Biochemist: The target is a rhodanese-like domain-containing protein from Ruminobacter sp.: MESLDFWNELVSFVGRHPIISLLWAITLGYTVYYQIVIWRDGLKLLNSKNAIEMYNHDKAVLVDVRDIGEYSNGHLAGSVSVSSKDLLELKFSQVERFKDKIVVVVGKGYDDLVAYKCAKCLKKGGYKSVILNGGMQEWTMNNYPVVKG

The starting design is a 94-residue minibinder: SPPAEADARTFKTLVGIELAAVAKLKRDAKERRRLAERAGDEEELAKVAETEEAVRTLEGMIALQLDLMKEEGGPAALPVVAELTRQLNELIAQ

Predicted complex (target, then binder):
């Protein structure tokens, strides 16, 4: 009954105020459009503790996009080396097996533009991607273990 | 309820929905700007600027709805328009 009262009031309002109603619909539609754009292109930062938790529960994969030399000299245990060049070219063959997981992109540190762009490219490819906040820089500052090879 | 009072209630609900939606968009755009600035992503900053301009346009479109309702809604609309104007001004100032 209360929902029917609102519906009746809404229909009457549109009839009495058609220009206001049209402007309202346009305004809401425009807002929703930009909200979808923001959500579609949004990238999230994941701290080291949450990244470990998600990895240990098989909800996430750690993808290291640094140069293979940097990876070999020290990387997160369980992380996979993936070519940043491939990701930037929208070539996802190295990560196809992780389509159902959250991809945590590991870069050099806080201002790693390459890692940021790789995460954006993964999102364009339909992957759920996030960025490890502070990359390897913060990981080592927090005294978390690093593997060589 | 008299038609003018019902219309004022309906208008308050409709604009309240828009104010909440634009406020959320504005908060999300601010977060995107913060992240893009931190990353030095000039392309992303340009996209955020487009969204921020859209927010200003949306605030103006809500203001126009308030102006129209002030003209069309009679005395019953005036308290509602005044309150929604206050809320819009708070949103603009964010």
């Amino acid at each position: 009954m209360e929902s029917l009262d609102f519906w009746n009031e809404l229909v009457s309002f549109v009839g009495r105020h058609p220009i206001i109603s049209l402007l309202w619909a346009i305004t809401l539609g425009y807002t929703v459009y930009y909200q979808i754009v923001i959500w579609r292109d949004g990238l999230k930062l994941l701290n080291s503790k949450n990244a470990i938790e998600m990895y240990n529960h098989d909800k996430a994969v750690l993808v290291d996009v640094r140069d293979i030399g940097e990876y070999s000299n020290g990387h997160l245990a369980g992380s996979v080396s993936v070519s940043s060049k491939d990701l930037l070219e929208l070539k996802f063959s190295q990560v196809e097996r992780f389509k159902d997981k959250i991809v945590v992109v590991v870069g050099k540190g806080y201002d790693d533009l390459v890692a940021y762009k790789c995460a954006k490219c993964l999102k364009k490819g339909g992957y759920k991607s996030v960025i490890l906040n502070g990359g390897m820089q913060e990981w080592t500052m927090n005294n978390y273990p690093v593997v060589k090879g | 309820s008299p038609p003018a009072e019902a219309d004022a209630r309906t208008f308050k609900t409709l604009v309240g929905i828009e104010l909440a939606a634009v406020a959320k968009l504005k908060r999300d755009a601010k977060e995107r700007r913060r992240l893009a600035e931190r990353a030095g992503d000039e392309e992303e900053l340009a996209k955020v600027a487009e969204t921020e301009e859209a927010v200003r346009t949306l605030e103006g479109m809500i203001a126009l709805q308030l102006d129209l309702m002030k003209e069309e809604g009679g005395p019953a609309a005036l308290p509602v328009v005044a309150e929604l104007t206050r809320q819009l001004n708070e949103l603009i100032a964010q």

Where do they meet?

Structural biologist: Two binder helices lie along the target's largely hydrophobic helical stretch from Phe6 to Ile38, and the turn between them reaches target Tyr116 and Lys120. All structures and outcomes here come from comparing computed models, without measurement.

Biochemist: Each step makes one replacement in the binder's parent sequence, the best so far. What happens to binding with aspartate 7 to glutamine?

Structural biologist: Predicted binding stays level. The salt bridge to target Arg16 and hydrogen bond to His17 give way to a hydrogen bond with Ser12, so the charge seems dispensable.

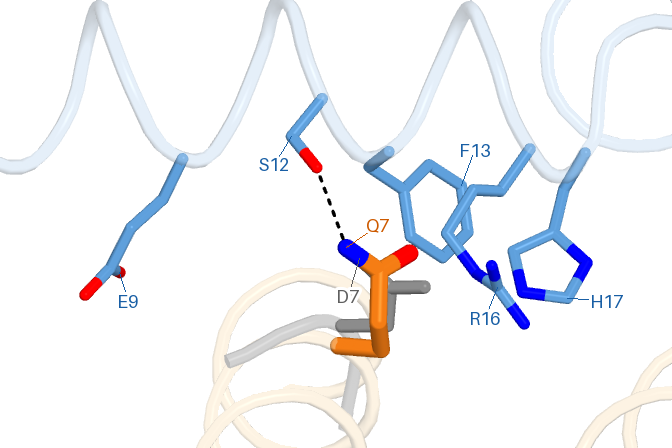
Aspartate 7 to glutamine near target Ser12, Arg16 and His17, with the old side chain gray, the new orange and target residues blue. In every panel, a dashed line is a polar contact in that particular model; a bond that most other predictions lack is treated as absent in the text.

Biochemist: Suppose we introduce leucine 68 to phenylalanine?

Structural biologist: Binding is expected to stay put. The ring adds target Ile19 to the existing Ile20 contact, but binder Glu72 loses Ile20, perhaps offsetting that.

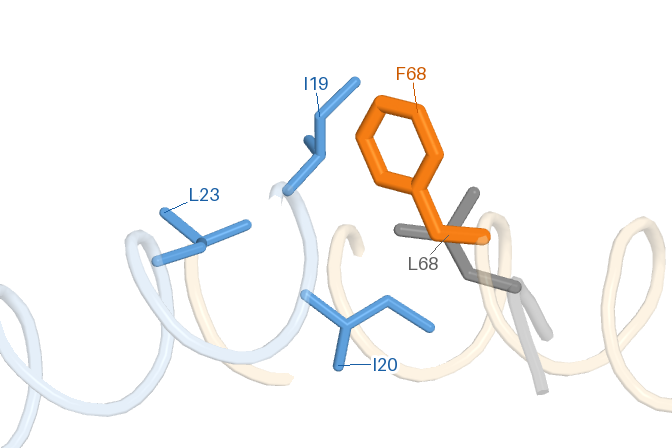
Leucine 68 to phenylalanine near target Ile19 and Ile20.

Biochemist: Is arginine 38 to tryptophan predicted to improve on the parent sequence?

Structural biologist: No, it is roughly equal. Arginine only grazes the target, whereas tryptophan hydrogen-bonds to target Asp111 and rests against Tyr116. Meanwhile, binder Arg32 loses some packing.

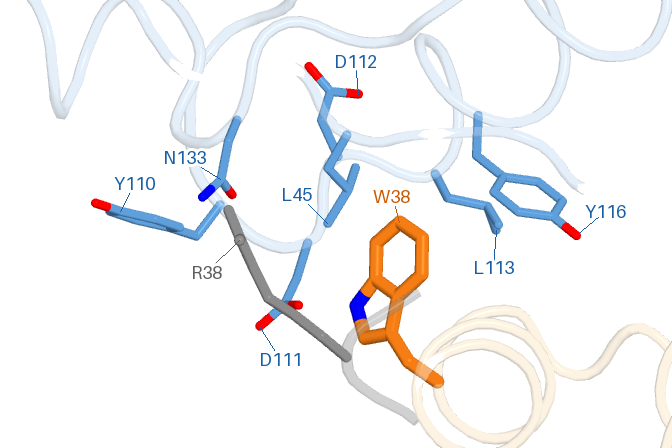
Arginine 38 to tryptophan near target Asp111 and Tyr116.

Biochemist: Would you expect lysine 24 to arginine to help engagement?

Structural biologist: No, modelled engagement seems unaffected. Both long, positive side chains lie against target Gln35 and Trp39.

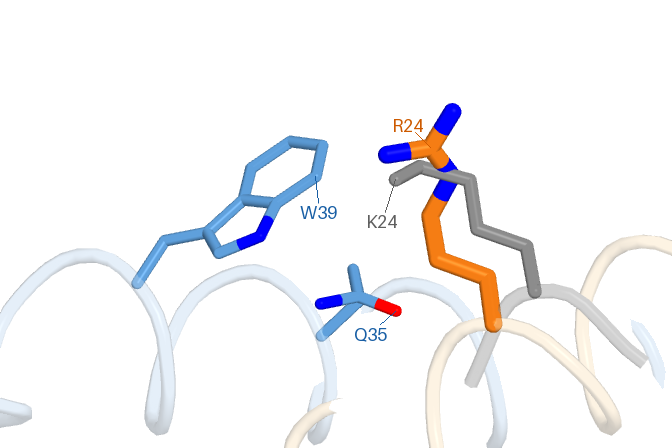
Lysine 24 to arginine near target Gln35 and Trp39.

Biochemist: Does alanine 29 to isoleucine compromise recognition?

Structural biologist: No, predicted recognition is unchanged. Isoleucine meets target Ile38, which alanine scarcely reaches, but binder Asp28 loses that same contact.

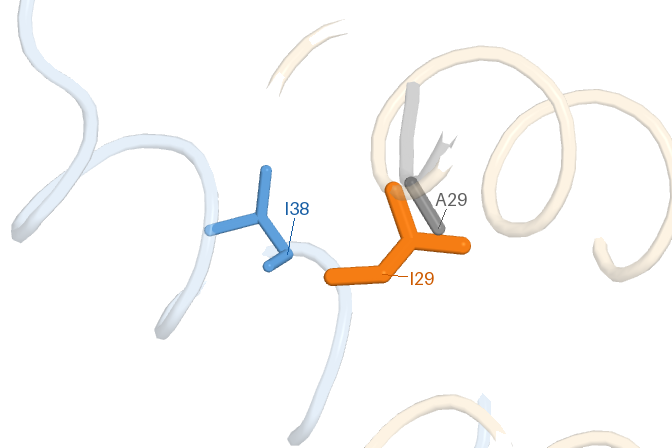
Alanine 29 to isoleucine near target Ile38.

Biochemist: What happens with methionine 61 to glutamine?

Structural biologist: Modelled binding holds level. Glutamine keeps target Leu23 and Thr27 and loses Ile26. Its new hydrogen bond to the Thr27 hydroxyl group or backbone may compensate for the lost hydrophobic contact.

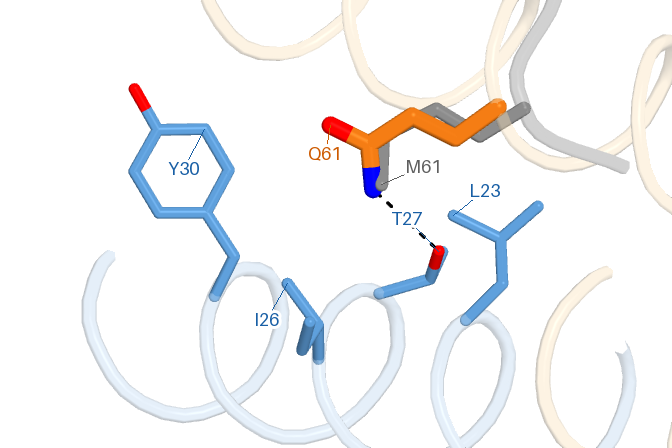
Methionine 61 to glutamine near target Leu23, Ile26 and Thr27.

Biochemist: And if we introduce alanine 54 to tyrosine?

Structural biologist: Predicted binding stays put. Despite its size, tyrosine touches only target Tyr34, as alanine does, and binder Thr51 loses its contact with that ring.

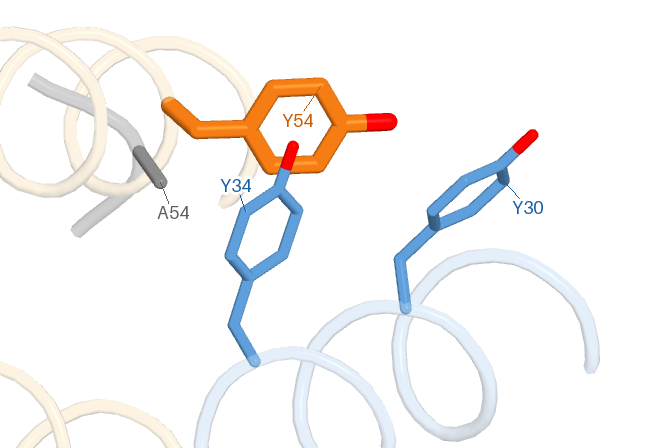
Alanine 54 to tyrosine near target Tyr30 and Tyr34.

Biochemist: Is leucine 58 to serine an improvement?

Structural biologist: No, the predictions are about equal. Packing against target Thr27, Tyr30 and Thr31 becomes a hydrogen bond to Thr31. Binder Ile17 and Leu25 gain contacts, which may cushion the loss.

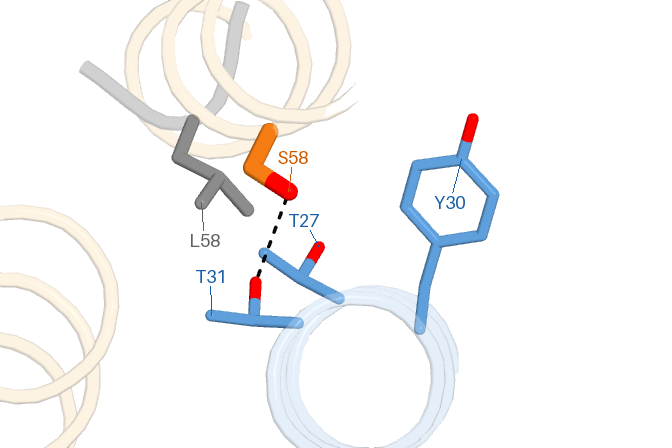
Leucine 58 to serine near target Thr27, Tyr30 and Thr31.

Biochemist: Should alanine 39 to phenylalanine help engagement?

Structural biologist: Yes, it is predicted to help, and it joins the parent sequence. Alanine touches only target Tyr116, while the ring also reaches Asp111 and Asp112, probably filling unused space. Binder Leu25 and Leu35 gain packing too.

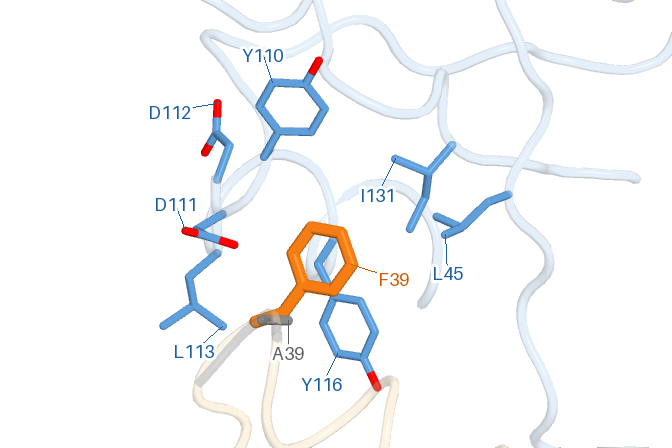
Alanine 39 to phenylalanine near target Asp111, Asp112 and Tyr116.

Biochemist: Does glycine 73 to leucine compromise recognition?

Structural biologist: No, computed recognition is unaffected. Glycine has no stable contact, and leucine meets target His17, apparently too peripheral an addition to matter.

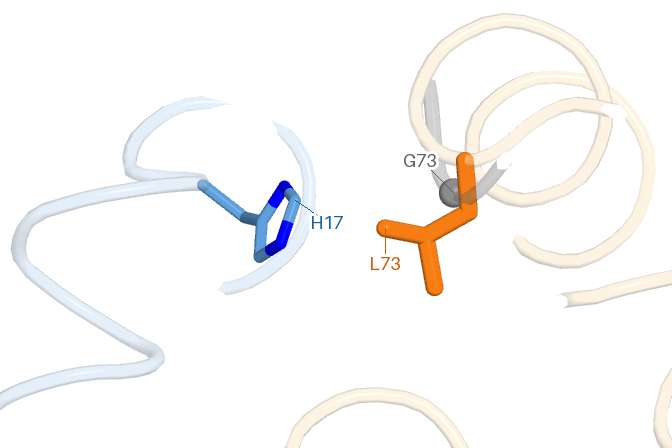
Glycine 73 to leucine near target His17.

Biochemist: What does glutamine 65 to methionine do?

Structural biologist: Binding is predicted to stay level. Methionine keeps target Leu23 and Trp24 and replaces the hydrogen bond to Thr27 with packing, so either chemistry seems acceptable.

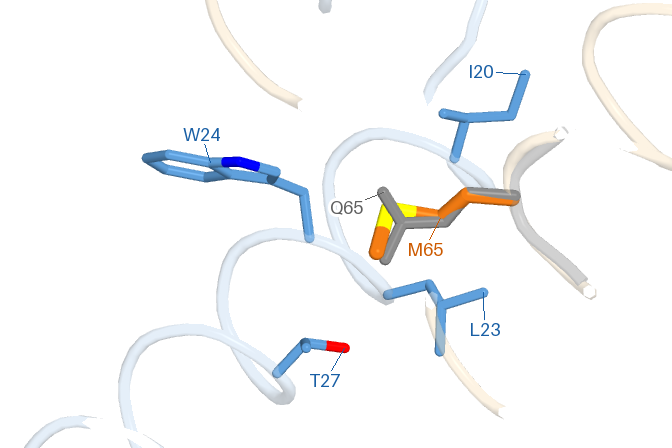
Glutamine 65 to methionine near target Leu23, Trp24 and Thr27.

Biochemist: Suppose we introduce methionine 69 to serine?

Structural biologist: Expected binding stays put. Serine largely gives up target Phe13, His17 and Ile20, but binder Pro75 now touches all three, possibly standing in for methionine.

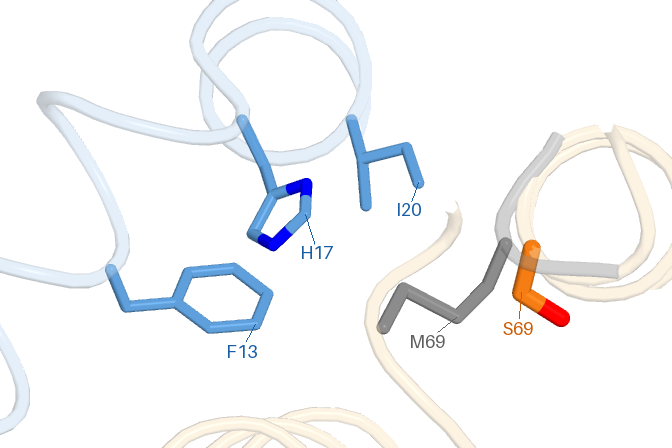
Methionine 69 to serine near target Phe13, His17 and Ile20.

Biochemist: Does glutamate 44 to aspartate improve on the parent sequence?

Structural biologist: Yes, it is a predicted improvement and is carried forward. Both form a salt bridge with target Lys120, but aspartate also hydrogen-bonds to Tyr116 and nestles against both residues. The shorter side chain probably allows a closer fit, and binder Asp41 now reaches target Leu113.

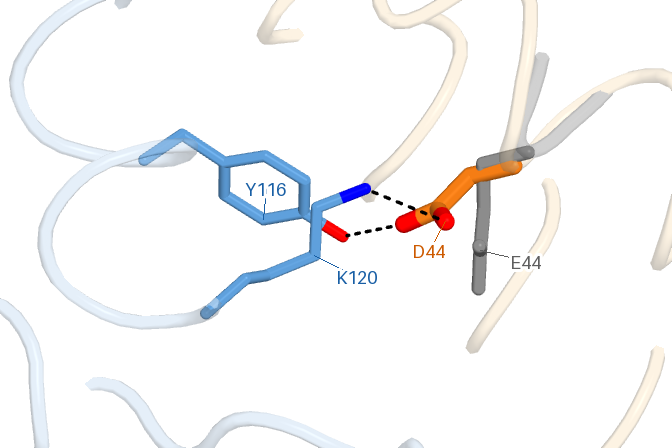
Glutamate 44 to aspartate near target Tyr116 and Lys120.

Biochemist: Would you expect lysine 24 to threonine to help?

Structural biologist: No, predicted engagement is unaffected. Threonine hardly reaches target Gln35, which lysine lies against. Together with the arginine result, this suggests the position contributes little.

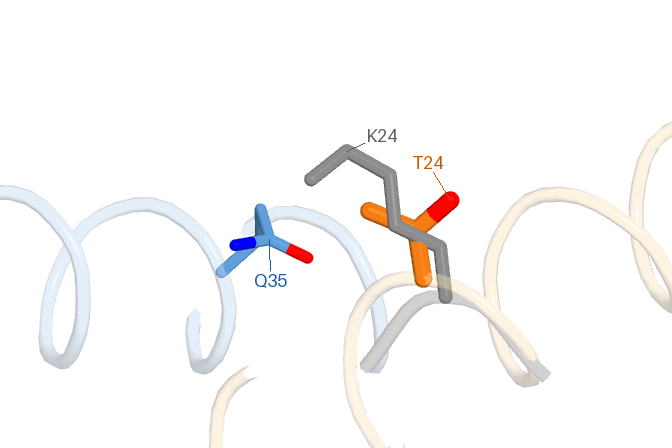
Lysine 24 to threonine near target Gln35.

Biochemist: Does threonine 51 to asparagine compromise recognition?

Structural biologist: No, predicted recognition improves, so it enters the parent sequence. Its contact shifts from target Tyr34 to Ile38. Binder Phe39 gains target Ile131, and binder Arg32 forms a salt bridge with target Asp41 as binder Lys47 loses one. Asparagine's own contact hardly explains the gain, which may come from this wider resettling.

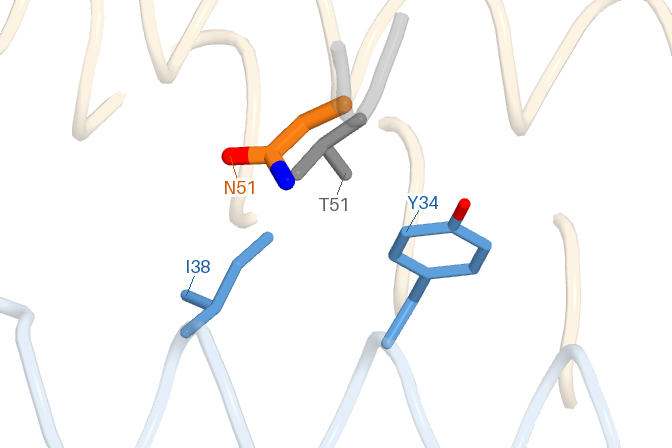
Threonine 51 to asparagine near target Tyr34 and Ile38.

Biochemist: What happens with methionine 69 to tyrosine?

Structural biologist: Computed binding stays level. Tyrosine covers the same target Phe13, His17 and Ile20 as methionine. Since serine is also tolerated, the position looks permissive.

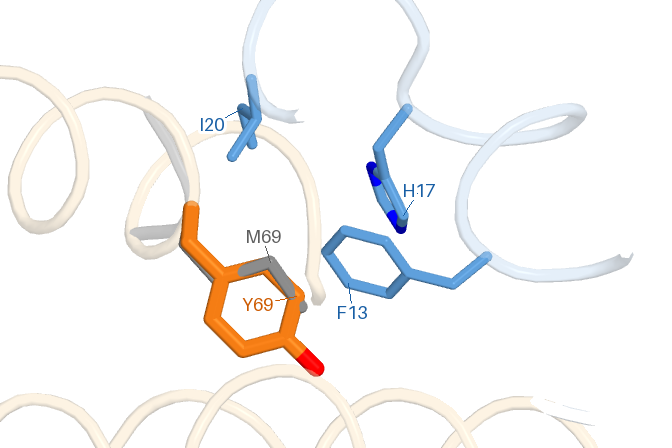
Methionine 69 to tyrosine near target Phe13, His17 and Ile20.

Biochemist: And if we introduce aspartate 44 to asparagine?

Structural biologist: Predicted binding drops sharply, so aspartate stays. Asparagine keeps the hydrogen bond to target Tyr116 but loses the Lys120 salt bridge and the packing against both. The two side chains are nearly the same size, which points to charge. Given the glutamate result, this position seems to need both a negative charge and a short reach.

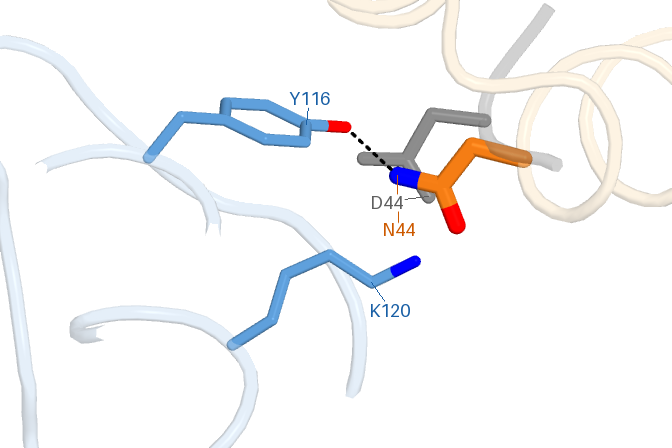
Aspartate 44 to asparagine near target Tyr116 and Lys120.

Biochemist: Is phenylalanine 39 to alanine an improvement?

Structural biologist: No, it is predicted to be a large step backward, and phenylalanine stays. In this parent sequence the ring touches target Leu45, Asp111, Asp112, Tyr116 and Ile131, while alanine keeps only Tyr116. Binder Glu43 also loses its salt bridge to target Lys120, and binder Asp44 its packing there, suggesting that the ring steadies the whole turn.

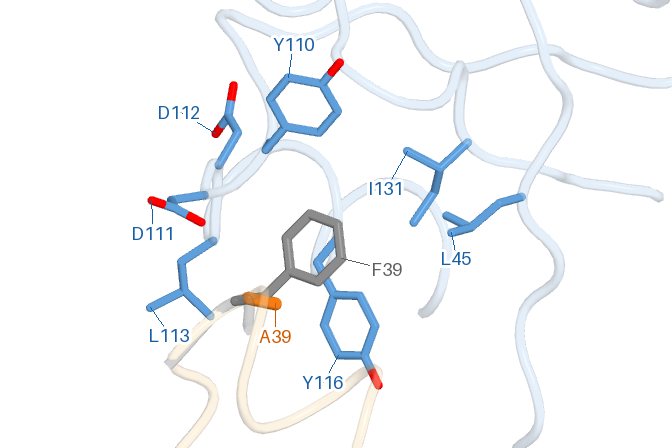
Phenylalanine 39 to alanine near target Leu45, Asp111, Asp112, Tyr116 and Ile131.

Biochemist: Which design is best overall?

Structural biologist: The one combining alanine 39 to phenylalanine, glutamate 44 to aspartate and threonine 51 to asparagine. It is predicted to bind far better than the start, with a confidently modelled interface: SPPAEADARTFKTLVGIELAAVAKLKRDAKERRRLAERFGDEEDLAKVAENEEAVRTLEGMIALQLDLMKEEGGPAALPVVAELTRQLNELIAQ

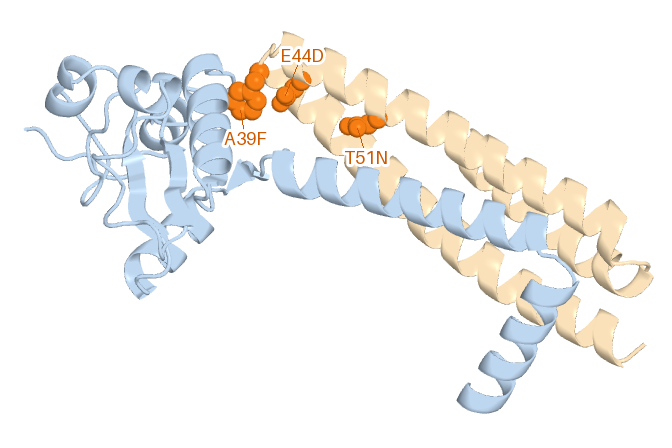
The final complex, with the target pale blue, the binder pale orange and side chains that differ from the start as orange spheres.

Biochemist: So what does this target want from a binder?

Structural biologist: The predictions favor a close fit around target Tyr116 and Lys120. Binder position 39 suits a large hydrophobic ring that extends toward target Leu45 and Ile131. Position 44 suits aspartate, which engages both Tyr116 and Lys120, with binder Asp41 and Glu43 also pairing with that lysine. At position 51, asparagine is favored over threonine, for less certain reasons.

Along the target's helical stretch, binder residues such as Leu14, Leu25, Leu58, Met61 and Met69 supply broad hydrophobic packing. The positions varied there tolerate single polar replacements, and extra bulk brings no predicted gain. Above all, the predictions argue against shrinking position 39 to alanine or removing the charge at position 44.